Side-chain replacements in a minibinder for a Listeriaceae Nudix protein

The target is a Nudix hydrolase domain-containing protein from Listeriaceae.

Target sequence: MKPVIPAVKAVIVKDGKFLVLRKQGMTEEIYELPGGKMNFGETHGEALFREVYEETKLQVQPFILYDTFENFQPDYQITGVIYLVEMPADQTIILSDEHRDYQFLPLEKESLAVIDLVFSSRMERWDFEAIKSFMKK

Starting minibinder sequence: GAELIALRVDLLIKQANITLSPEYKKALRILGQLVEKYKIQVPGGDESVDEVFNQLKEKGTEEDRKLVNFFKEEAEKDKKIRRIIFRLFDRVIN

Predicted complex (target, then binder):
Amino acid sequence: MKPVIPAVKAVIVKDGKFLVLRKQGMTEEIYELPGGKMNFGETHGEALFREVYEETKLQVQPFILYDTFENFQPDYQITGVIYLVEMPADQTIILSDEHRDYQFLPLEKESLAVIDLVFSSRMERWDFEAIKSFMKK
Amino acid sequence: GAELIALRVDLLIKQANITLSPEYKKALRILGQLVEKYKIQVPGGDESVDEVFNQLKEKGTEEDRKLVNFFKEEAEKDKKIRRIIFRLFDRVIN
């Protein structure tokens, strides 16, 4: 039986932009969202905190459950959720060796050109102006 | 193999949430088969659409180069197509 693996991802927002990461070894300019697969026994919040902290040293908590995503592979499938998350104040990004660089991209449709298909296929339907309004507070 | 490549193409099209003609899907399958056929490897574990295209053009027949040039142009025109090709190459190489 082919497994369906749960995952959590974050759109970490700062000043109308969001954090994206590029995997180590990736020469193509294609970015993914922070986050990853859930471990047994974790809530979504626990998995999100652990994965984002491991990847970036940012300490984040879920804010808004915004969308779902799938990653379809021949021998497994990932299913997951995407949270909107506020960039924590006064924290510095320190990447693990899993990623070579990061960017803050504008919250707008044009940014999706460099986002991995797994996420961009969902995000292209998002109302970016509404998201920016939510996140300004 | 060809069967696995065809499945990967179908799943990538599903992932992208687009509709492609049967002829276009067949062409993508052949492109993936060329990567397997010529044992394409990207140095340092990095994958680059353009580097794979270059190696295929170097190693391939005249007919192979026509297919590669077609998809090179398609990838320049349509970023979703470029992402599908990137993932296809990545999956076949790794």

All the structures here are predictions, and every effect on binding is computed from them rather than measured.

1. Problem: What happens when the binder's leucine 88, in helix 5, changes to isoleucine? Solution: The result is a large predicted loss, and the starting design remains the current lead. Leu88 has no lasting contact with the target, yet the variant cannot be placed reliably. Contacts do not explain this, though a side chain branched near the backbone may disturb the helix.

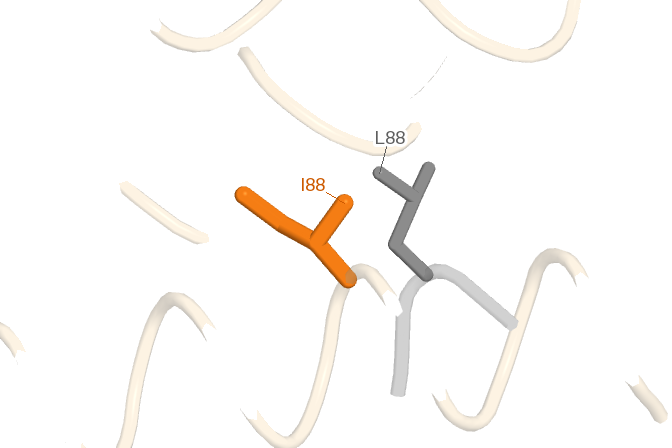
Leucine 88 to isoleucine, with the old side chain gray and the new one orange; target residues, blue in close-ups, are too distant to appear here. Throughout, dashed lines are the polar contacts of just the one model drawn; only those that persist from model to model count as bonds in the text.

2. Problem: How does the binder respond to leucine 11 to valine with glutamine 15 to histidine, both in helix 1? Solution: It is predicted to bind much worse. In the current lead, Leu11 rests against target Phe72, Gln73 and Pro74, while Gln15 hydrogen-bonds to the target backbone at Glu70 and Phe72. No dependable complex emerges for the variant. Valine's shorter reach or histidine's different bonding geometry could be responsible.

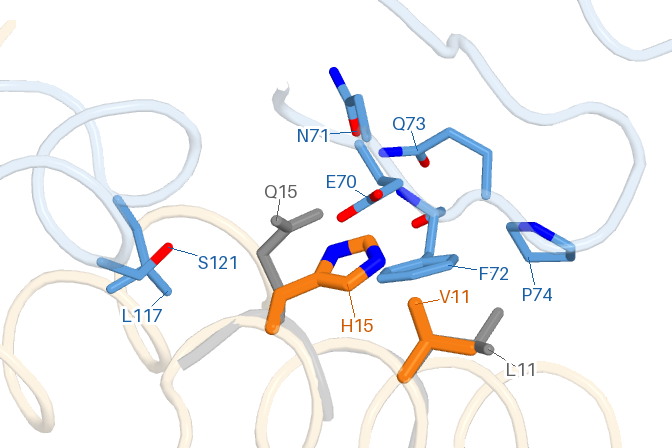
Leucine 11 to valine and glutamine 15 to histidine, overlaid on the earlier pose beside target Glu70, Phe72, Gln73 and Pro74.

3. Problem: What about lysine 14 to methionine and glutamine 15 to tyrosine in the same binder helix? Solution: The modelled interface deteriorates sharply. Lys14 originally lies against target Phe72, and Gln15 fits among target Phe72, Leu117 and Val118. The variant's placement is too uncertain to read contacts from. Tyrosine may be too bulky here, but its effect cannot be separated from methionine's.

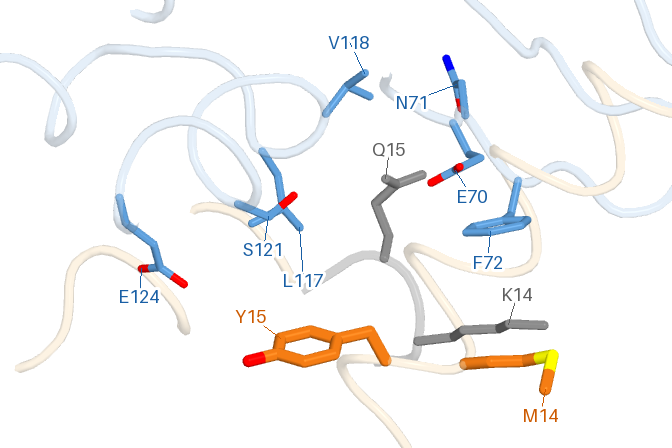
Lysine 14 to methionine and glutamine 15 to tyrosine, overlaid on the earlier pose near target Glu70, Phe72, Leu117 and Val118.

4. Problem: What follows from arginine 83 to glutamine in the binder's helix 5? Solution: A large predicted gain makes this the current lead. Arg83 touches target Ile30 and Leu117 and hydrogen-bonds to the backbone of target Ala113. Gln83 keeps the nonpolar contacts, adds target Asp116, and bonds instead to the target backbone at Ile115 and Leu117. The shorter, neutral amide seems to allow a closer fit, as binder Val49 now meets target Glu28 and binder Lys80 reaches target Leu117.

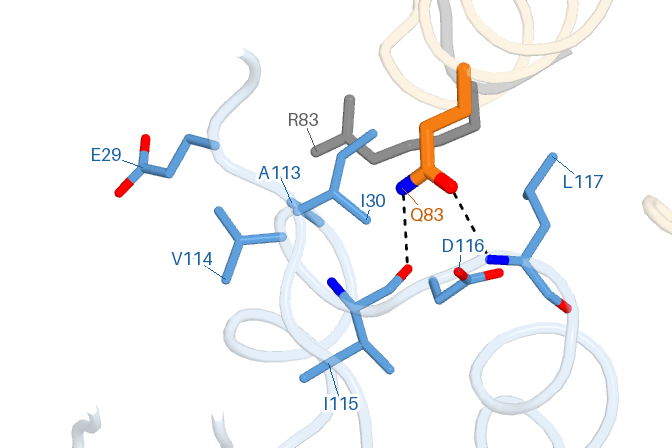
Arginine 83 to glutamine among target Ile30, Ala113, Ile115, Asp116 and Leu117.

5. Problem: With Gln83 carried forward, how does the binder fare with glutamine 15 to phenylalanine and, in a loop, glutamate 47 to threonine? Solution: Predicted binding is far worse. Phe15 lies against target Phe72 and Val118, but its ring cannot reproduce glutamine's hydrogen bonds to the target backbone at Glu70 and Phe72. That probably outweighs a new bond from the Thr47 backbone to target Thr27, which Glu47 only grazes.

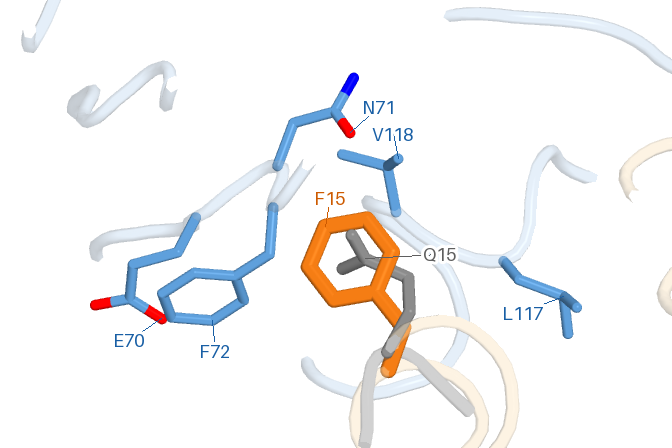
Glutamine 15 to phenylalanine beside target Glu70, Phe72, Leu117 and Val118.

6. Problem: What do leucine 7 to glutamate and glutamine 15 to glutamate do in the binder's helix 1? Solution: Together they bring a large predicted loss. Glu7 gives up leucine's contact with target Pro74, and binder Leu11 slips off target Gln73 and Pro74. Glu15 keeps the bond to target Phe72 but loses the one to target Glu70, plausibly because a carboxylate lacks glutamine's hydrogen-bond donor. Either replacement could do the damage.

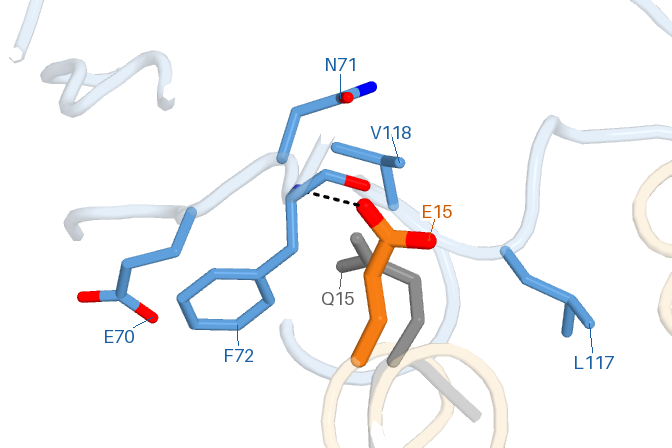
Glutamine 15 to glutamate near target Glu70, Asn71, Phe72 and Val118.

7. Problem: What is the effect of alanine 16 to leucine in the binder's helix 1, with aspartate 46 to threonine in the loop? Solution: The modelled interface deteriorates greatly. Leu16 touches target Leu117 as alanine does, but binder Gln15 loses that partner, which suggests crowding. Meanwhile, Thr46 only skims target Gly25, Met26 and Thr27, whereas Asp46 sits against Thr27. Neither effect is isolated.

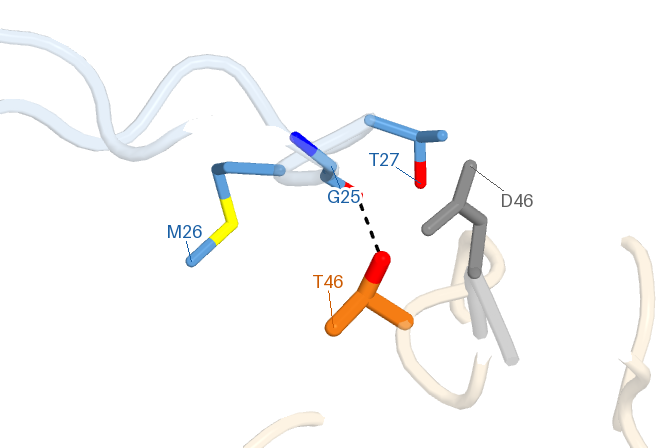
Aspartate 46 to threonine alongside target Gly25, Met26 and Thr27.

8. Problem: How does the binder loop take aspartate 46 to asparagine with glutamate 47 to valine? Solution: The design is predicted to bind better and becomes the current lead. Position 46 shifts from target Thr27 to Gly25, and the Val47 backbone hydrogen-bonds to target Thr27 in place of a glancing touch. Shedding negative charge near target Glu28 may also help, though the credit belongs to the pair.

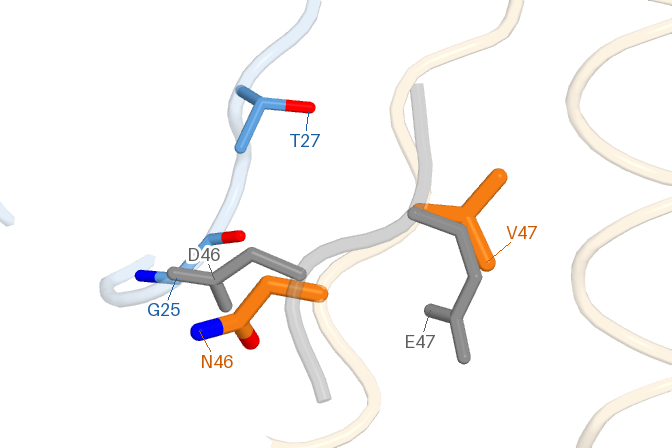
Aspartate 46 to asparagine and glutamate 47 to valine with target Gly25 and Thr27.

9. Problem: What comes of leucine 4 to arginine in the binder's helix 1 and arginine 87 to histidine in helix 5? Solution: Predicted binding is about the same, so the current lead stays. Arg4 trades leucine's contact with target Pro74 for a salt bridge to target Asp75. At position 87, a salt bridge to target Asp116 becomes a hydrogen bond. Both positions keep a partner, which may explain the tolerance.

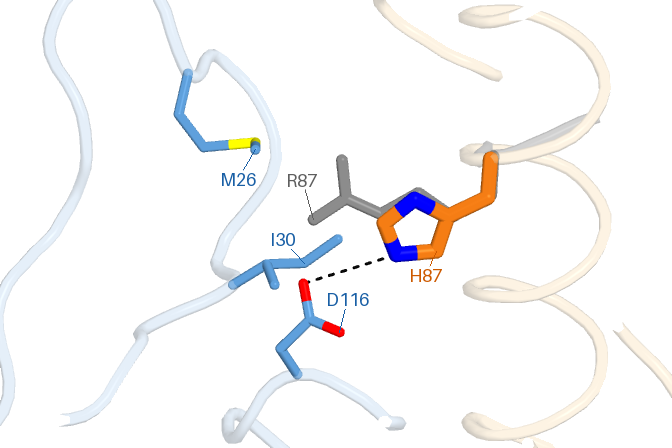
Arginine 87 to histidine near target Met26, Ile30 and Asp116.

10. Problem: Where do leucine 11 to asparagine and phenylalanine 86 to aspartate leave the binder? Solution: They cause a steep predicted loss, with no trustworthy arrangement of the complex. In the current lead, Leu11 covers target Phe72 through Pro74, and Phe86 in helix 5 lies across target Met26, Glu28 and Ile30. Small polar side chains probably sacrifice both nonpolar patches, and Asp86 may also repel target Glu28.

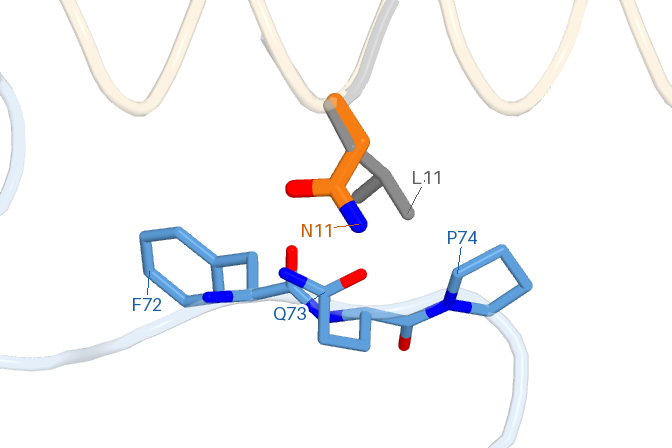
Leucine 11 to asparagine, overlaid on the earlier pose beside target Phe72, Gln73 and Pro74.

11. Problem: Does aspartate 10 to glutamate in the binder's helix 1 make a difference? Solution: The modelled interface is essentially unchanged, and the replacement is not kept. Neither side chain engages the target consistently, and both carry the same charge, so the extra length presumably has little to act on.

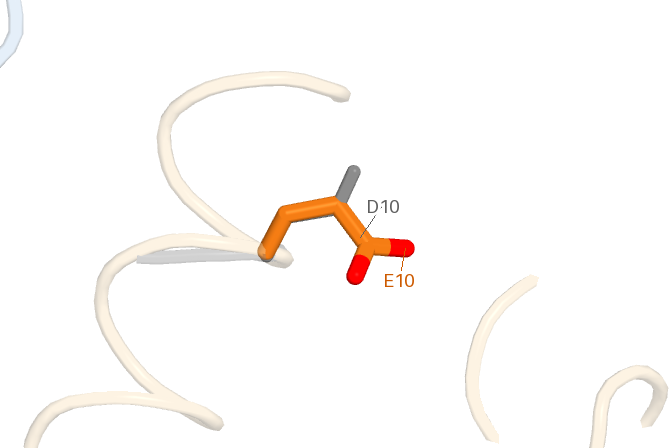
Aspartate 10 to glutamate, with no target residue near enough to draw.

12. Problem: What does the binder's leucine 4 to arginine do alone? Solution: Predicted binding holds level, leaving the current lead in place. Leucine's contact with target Pro74 disappears, and this time Arg4 merely brushes target Asp75. Position 4 appears to contribute little, and the salt bridge of trial 9 looks unreliable.

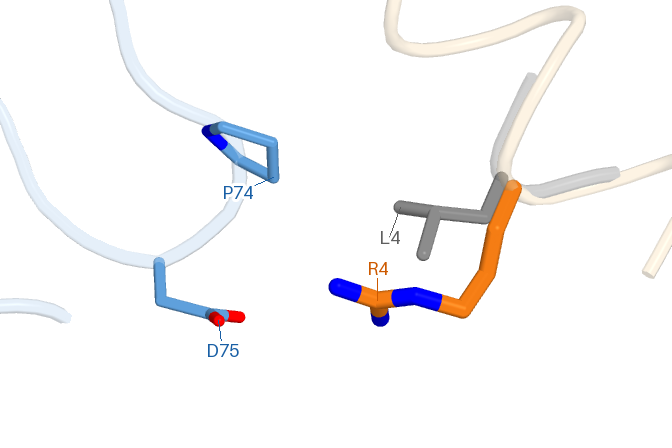
Leucine 4 to arginine next to target Pro74 and Asp75.

13. Problem: How do isoleucine 84 to asparagine and arginine 87 to lysine play out in the binder's helix 5? Solution: The variant is predicted to bind far worse, and its position on the target is unresolved. Beforehand, Ile84 only just reaches target Leu117, while Arg87 pairs with target Asp116. Since lysine preserves the charge, suspicion falls on asparagine weakening the binder's own fold, although this is not tested alone.

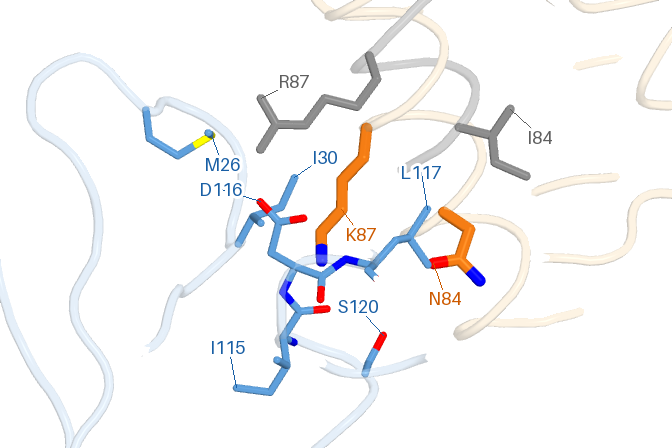
Isoleucine 84 to asparagine and arginine 87 to lysine, overlaid on the earlier pose near target Ile30, Asp116 and Leu117.

14. Problem: What if the binder combines leucine 11 to asparagine with arginine 82 to histidine? Solution: A heavy predicted loss follows. Asn11 still touches target Phe72 but lets go of target Gln73 and Pro74. In helix 5, His82 offers target Glu28 a hydrogen bond where arginine makes a salt bridge. Reduced nonpolar coverage and weaker charge pairing may both contribute.

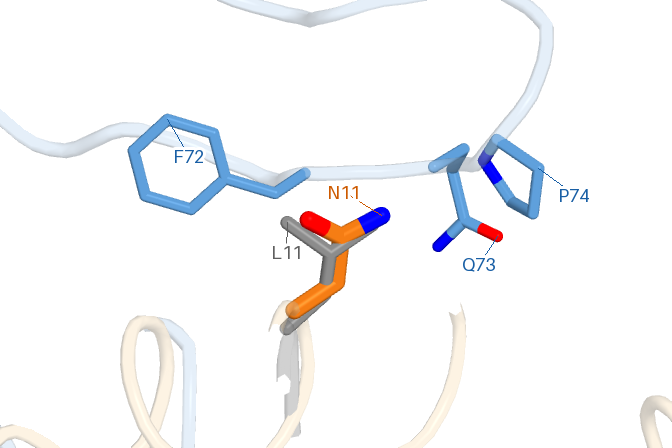
Leucine 11 to asparagine with target Phe72, Gln73 and Pro74.

15. Problem: What results from lysine 79 to methionine and glutamine 83 to arginine in the binder's helix 5? Solution: The modelled interface deteriorates severely. Position 79 hardly reaches target Ala113 with either residue. Arg83 bonds to the target backbone at Glu29 and Ala113 instead of Ile115 and Leu117, and binder Lys80 leaves target Leu117. This largely reverses trial 4, making arginine the likely cause.

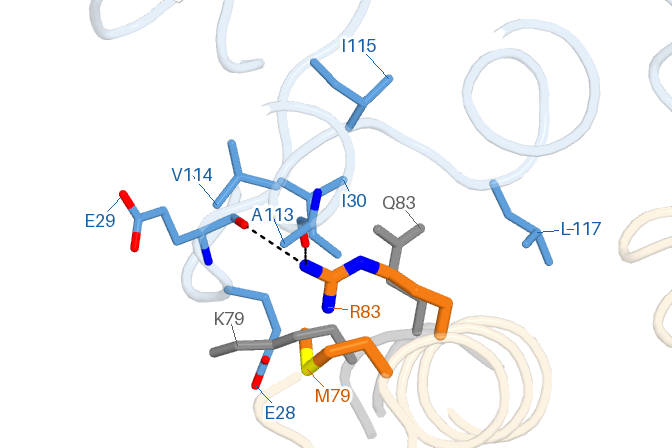
Lysine 79 to methionine and glutamine 83 to arginine among target Glu29, Ile30, Ala113, Ile115 and Leu117.

16. Problem: How does the binder handle leucine 7 to alanine with isoleucine 84 to tyrosine? Solution: It is predicted to bind worse. Tyr84 meets target Leu117 more fully than isoleucine does, but the small Ala7 no longer reaches target Pro74, and binder Leu4 and Arg8 lose it too. Loosening along helix 1 may cost more than the new ring supplies.

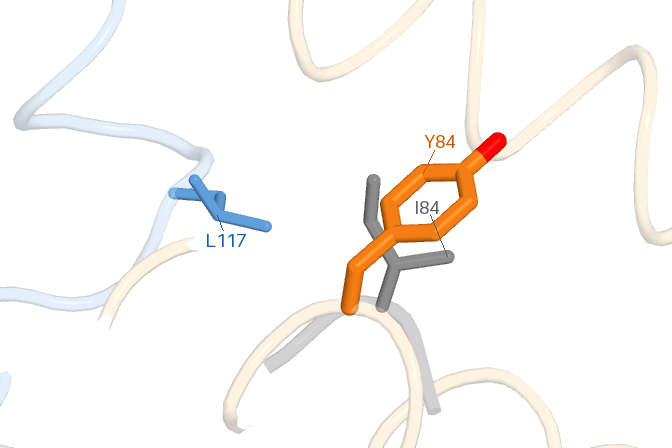
Isoleucine 84 to tyrosine beside target Leu117.

17. Problem: What changes with arginine 8 to phenylalanine in the binder's helix 1? Solution: The prediction scarcely moves, and the current lead keeps Arg8. Phe8 retains the contact with target Pro74 and adds target Gln73. However, binder Leu11 loses target Pro74, and binder Arg91 loses its hydrogen bond to target Gln73. The ring seems to redistribute contacts without net benefit.

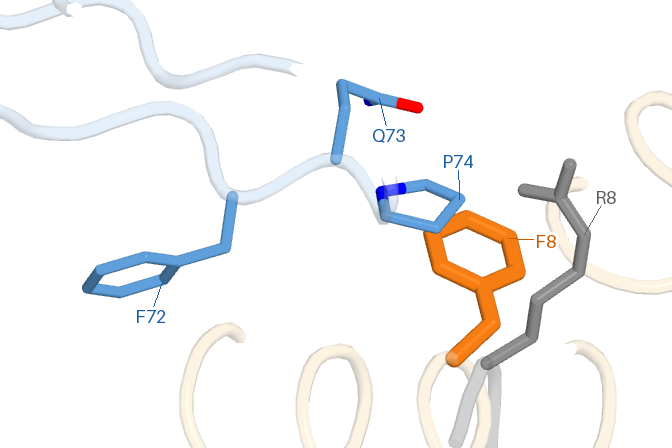
Arginine 8 to phenylalanine near target Phe72, Gln73 and Pro74.

18. Problem: What happens with arginine 87 to lysine and arginine 91 to tyrosine in the binder's helix 5? Solution: The modelled interface improves, and both replacements join the current lead. Lys87 preserves the salt bridge to target Asp116. Tyr91 exchanges arginine's hydrogen bond to target Gln73 for contact with target Pro74, while binder Arg8 gains a bond to the backbone of target Phe72. Aromatic rings often sit well against proline, which may explain the gain, but neither replacement is tested alone.

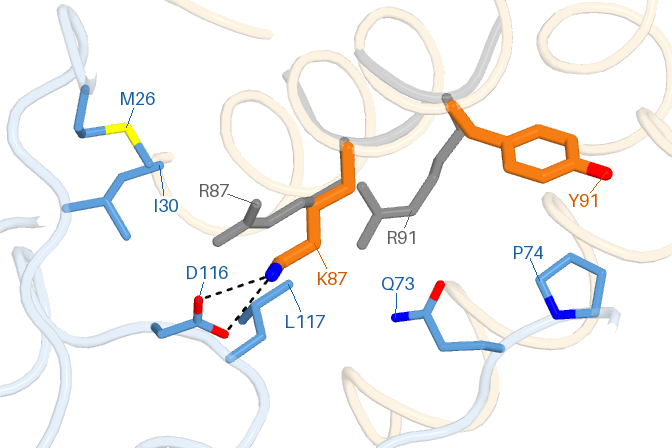
Arginine 87 to lysine and arginine 91 to tyrosine with target Gln73, Pro74 and Asp116.

The best design overall comes from trial 18 and carries Asn46, Val47, Gln83, Lys87 and Tyr91. It is predicted to bind far better than the start, and its interface is modelled with confidence.

Final sequence: GAELIALRVDLLIKQANITLSPEYKKALRILGQLVEKYKIQVPGGNVSVDEVFNQLKEKGTEEDRKLVNFFKEEAEKDKKIRQIIFKLFDYVIN

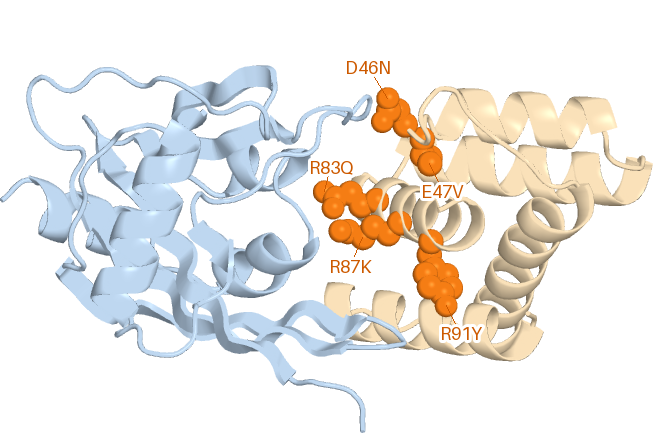
The whole final complex, with the target pale blue, the binder pale orange and side chains that differ from the start as orange spheres.

For this target, the predictions favor binder glutamines at positions 15 and 83, whose neutral amides hydrogen-bond to the target backbone at Glu70 and Phe72, and at Ile115 and Leu117, respectively. The evidence is clearest for Gln83, which is tested alone. Every variant lacking Gln15 shows a large predicted loss, although each carries another replacement.

Around these anchors, the models prefer nonpolar or aromatic side chains: binder Leu7, Leu11 and Tyr91 around target Pro74, and binder Phe86 over target Met26 and Ile30. Positive residues at binder positions 80, 82 and 87 complement target Glu124, Glu28 and Asp116, and the neutral loop pair Asn46 and Val47 suits target Gly25 and Thr27. Binder positions 4, 8 and 10 tolerate the replacements tried. The predictions argue against arginine at 83 and isoleucine at 88 and, less directly because the replacements come in pairs, against smaller or polar residues at 7, 11, 84 and 86 when they sacrifice nonpolar bulk.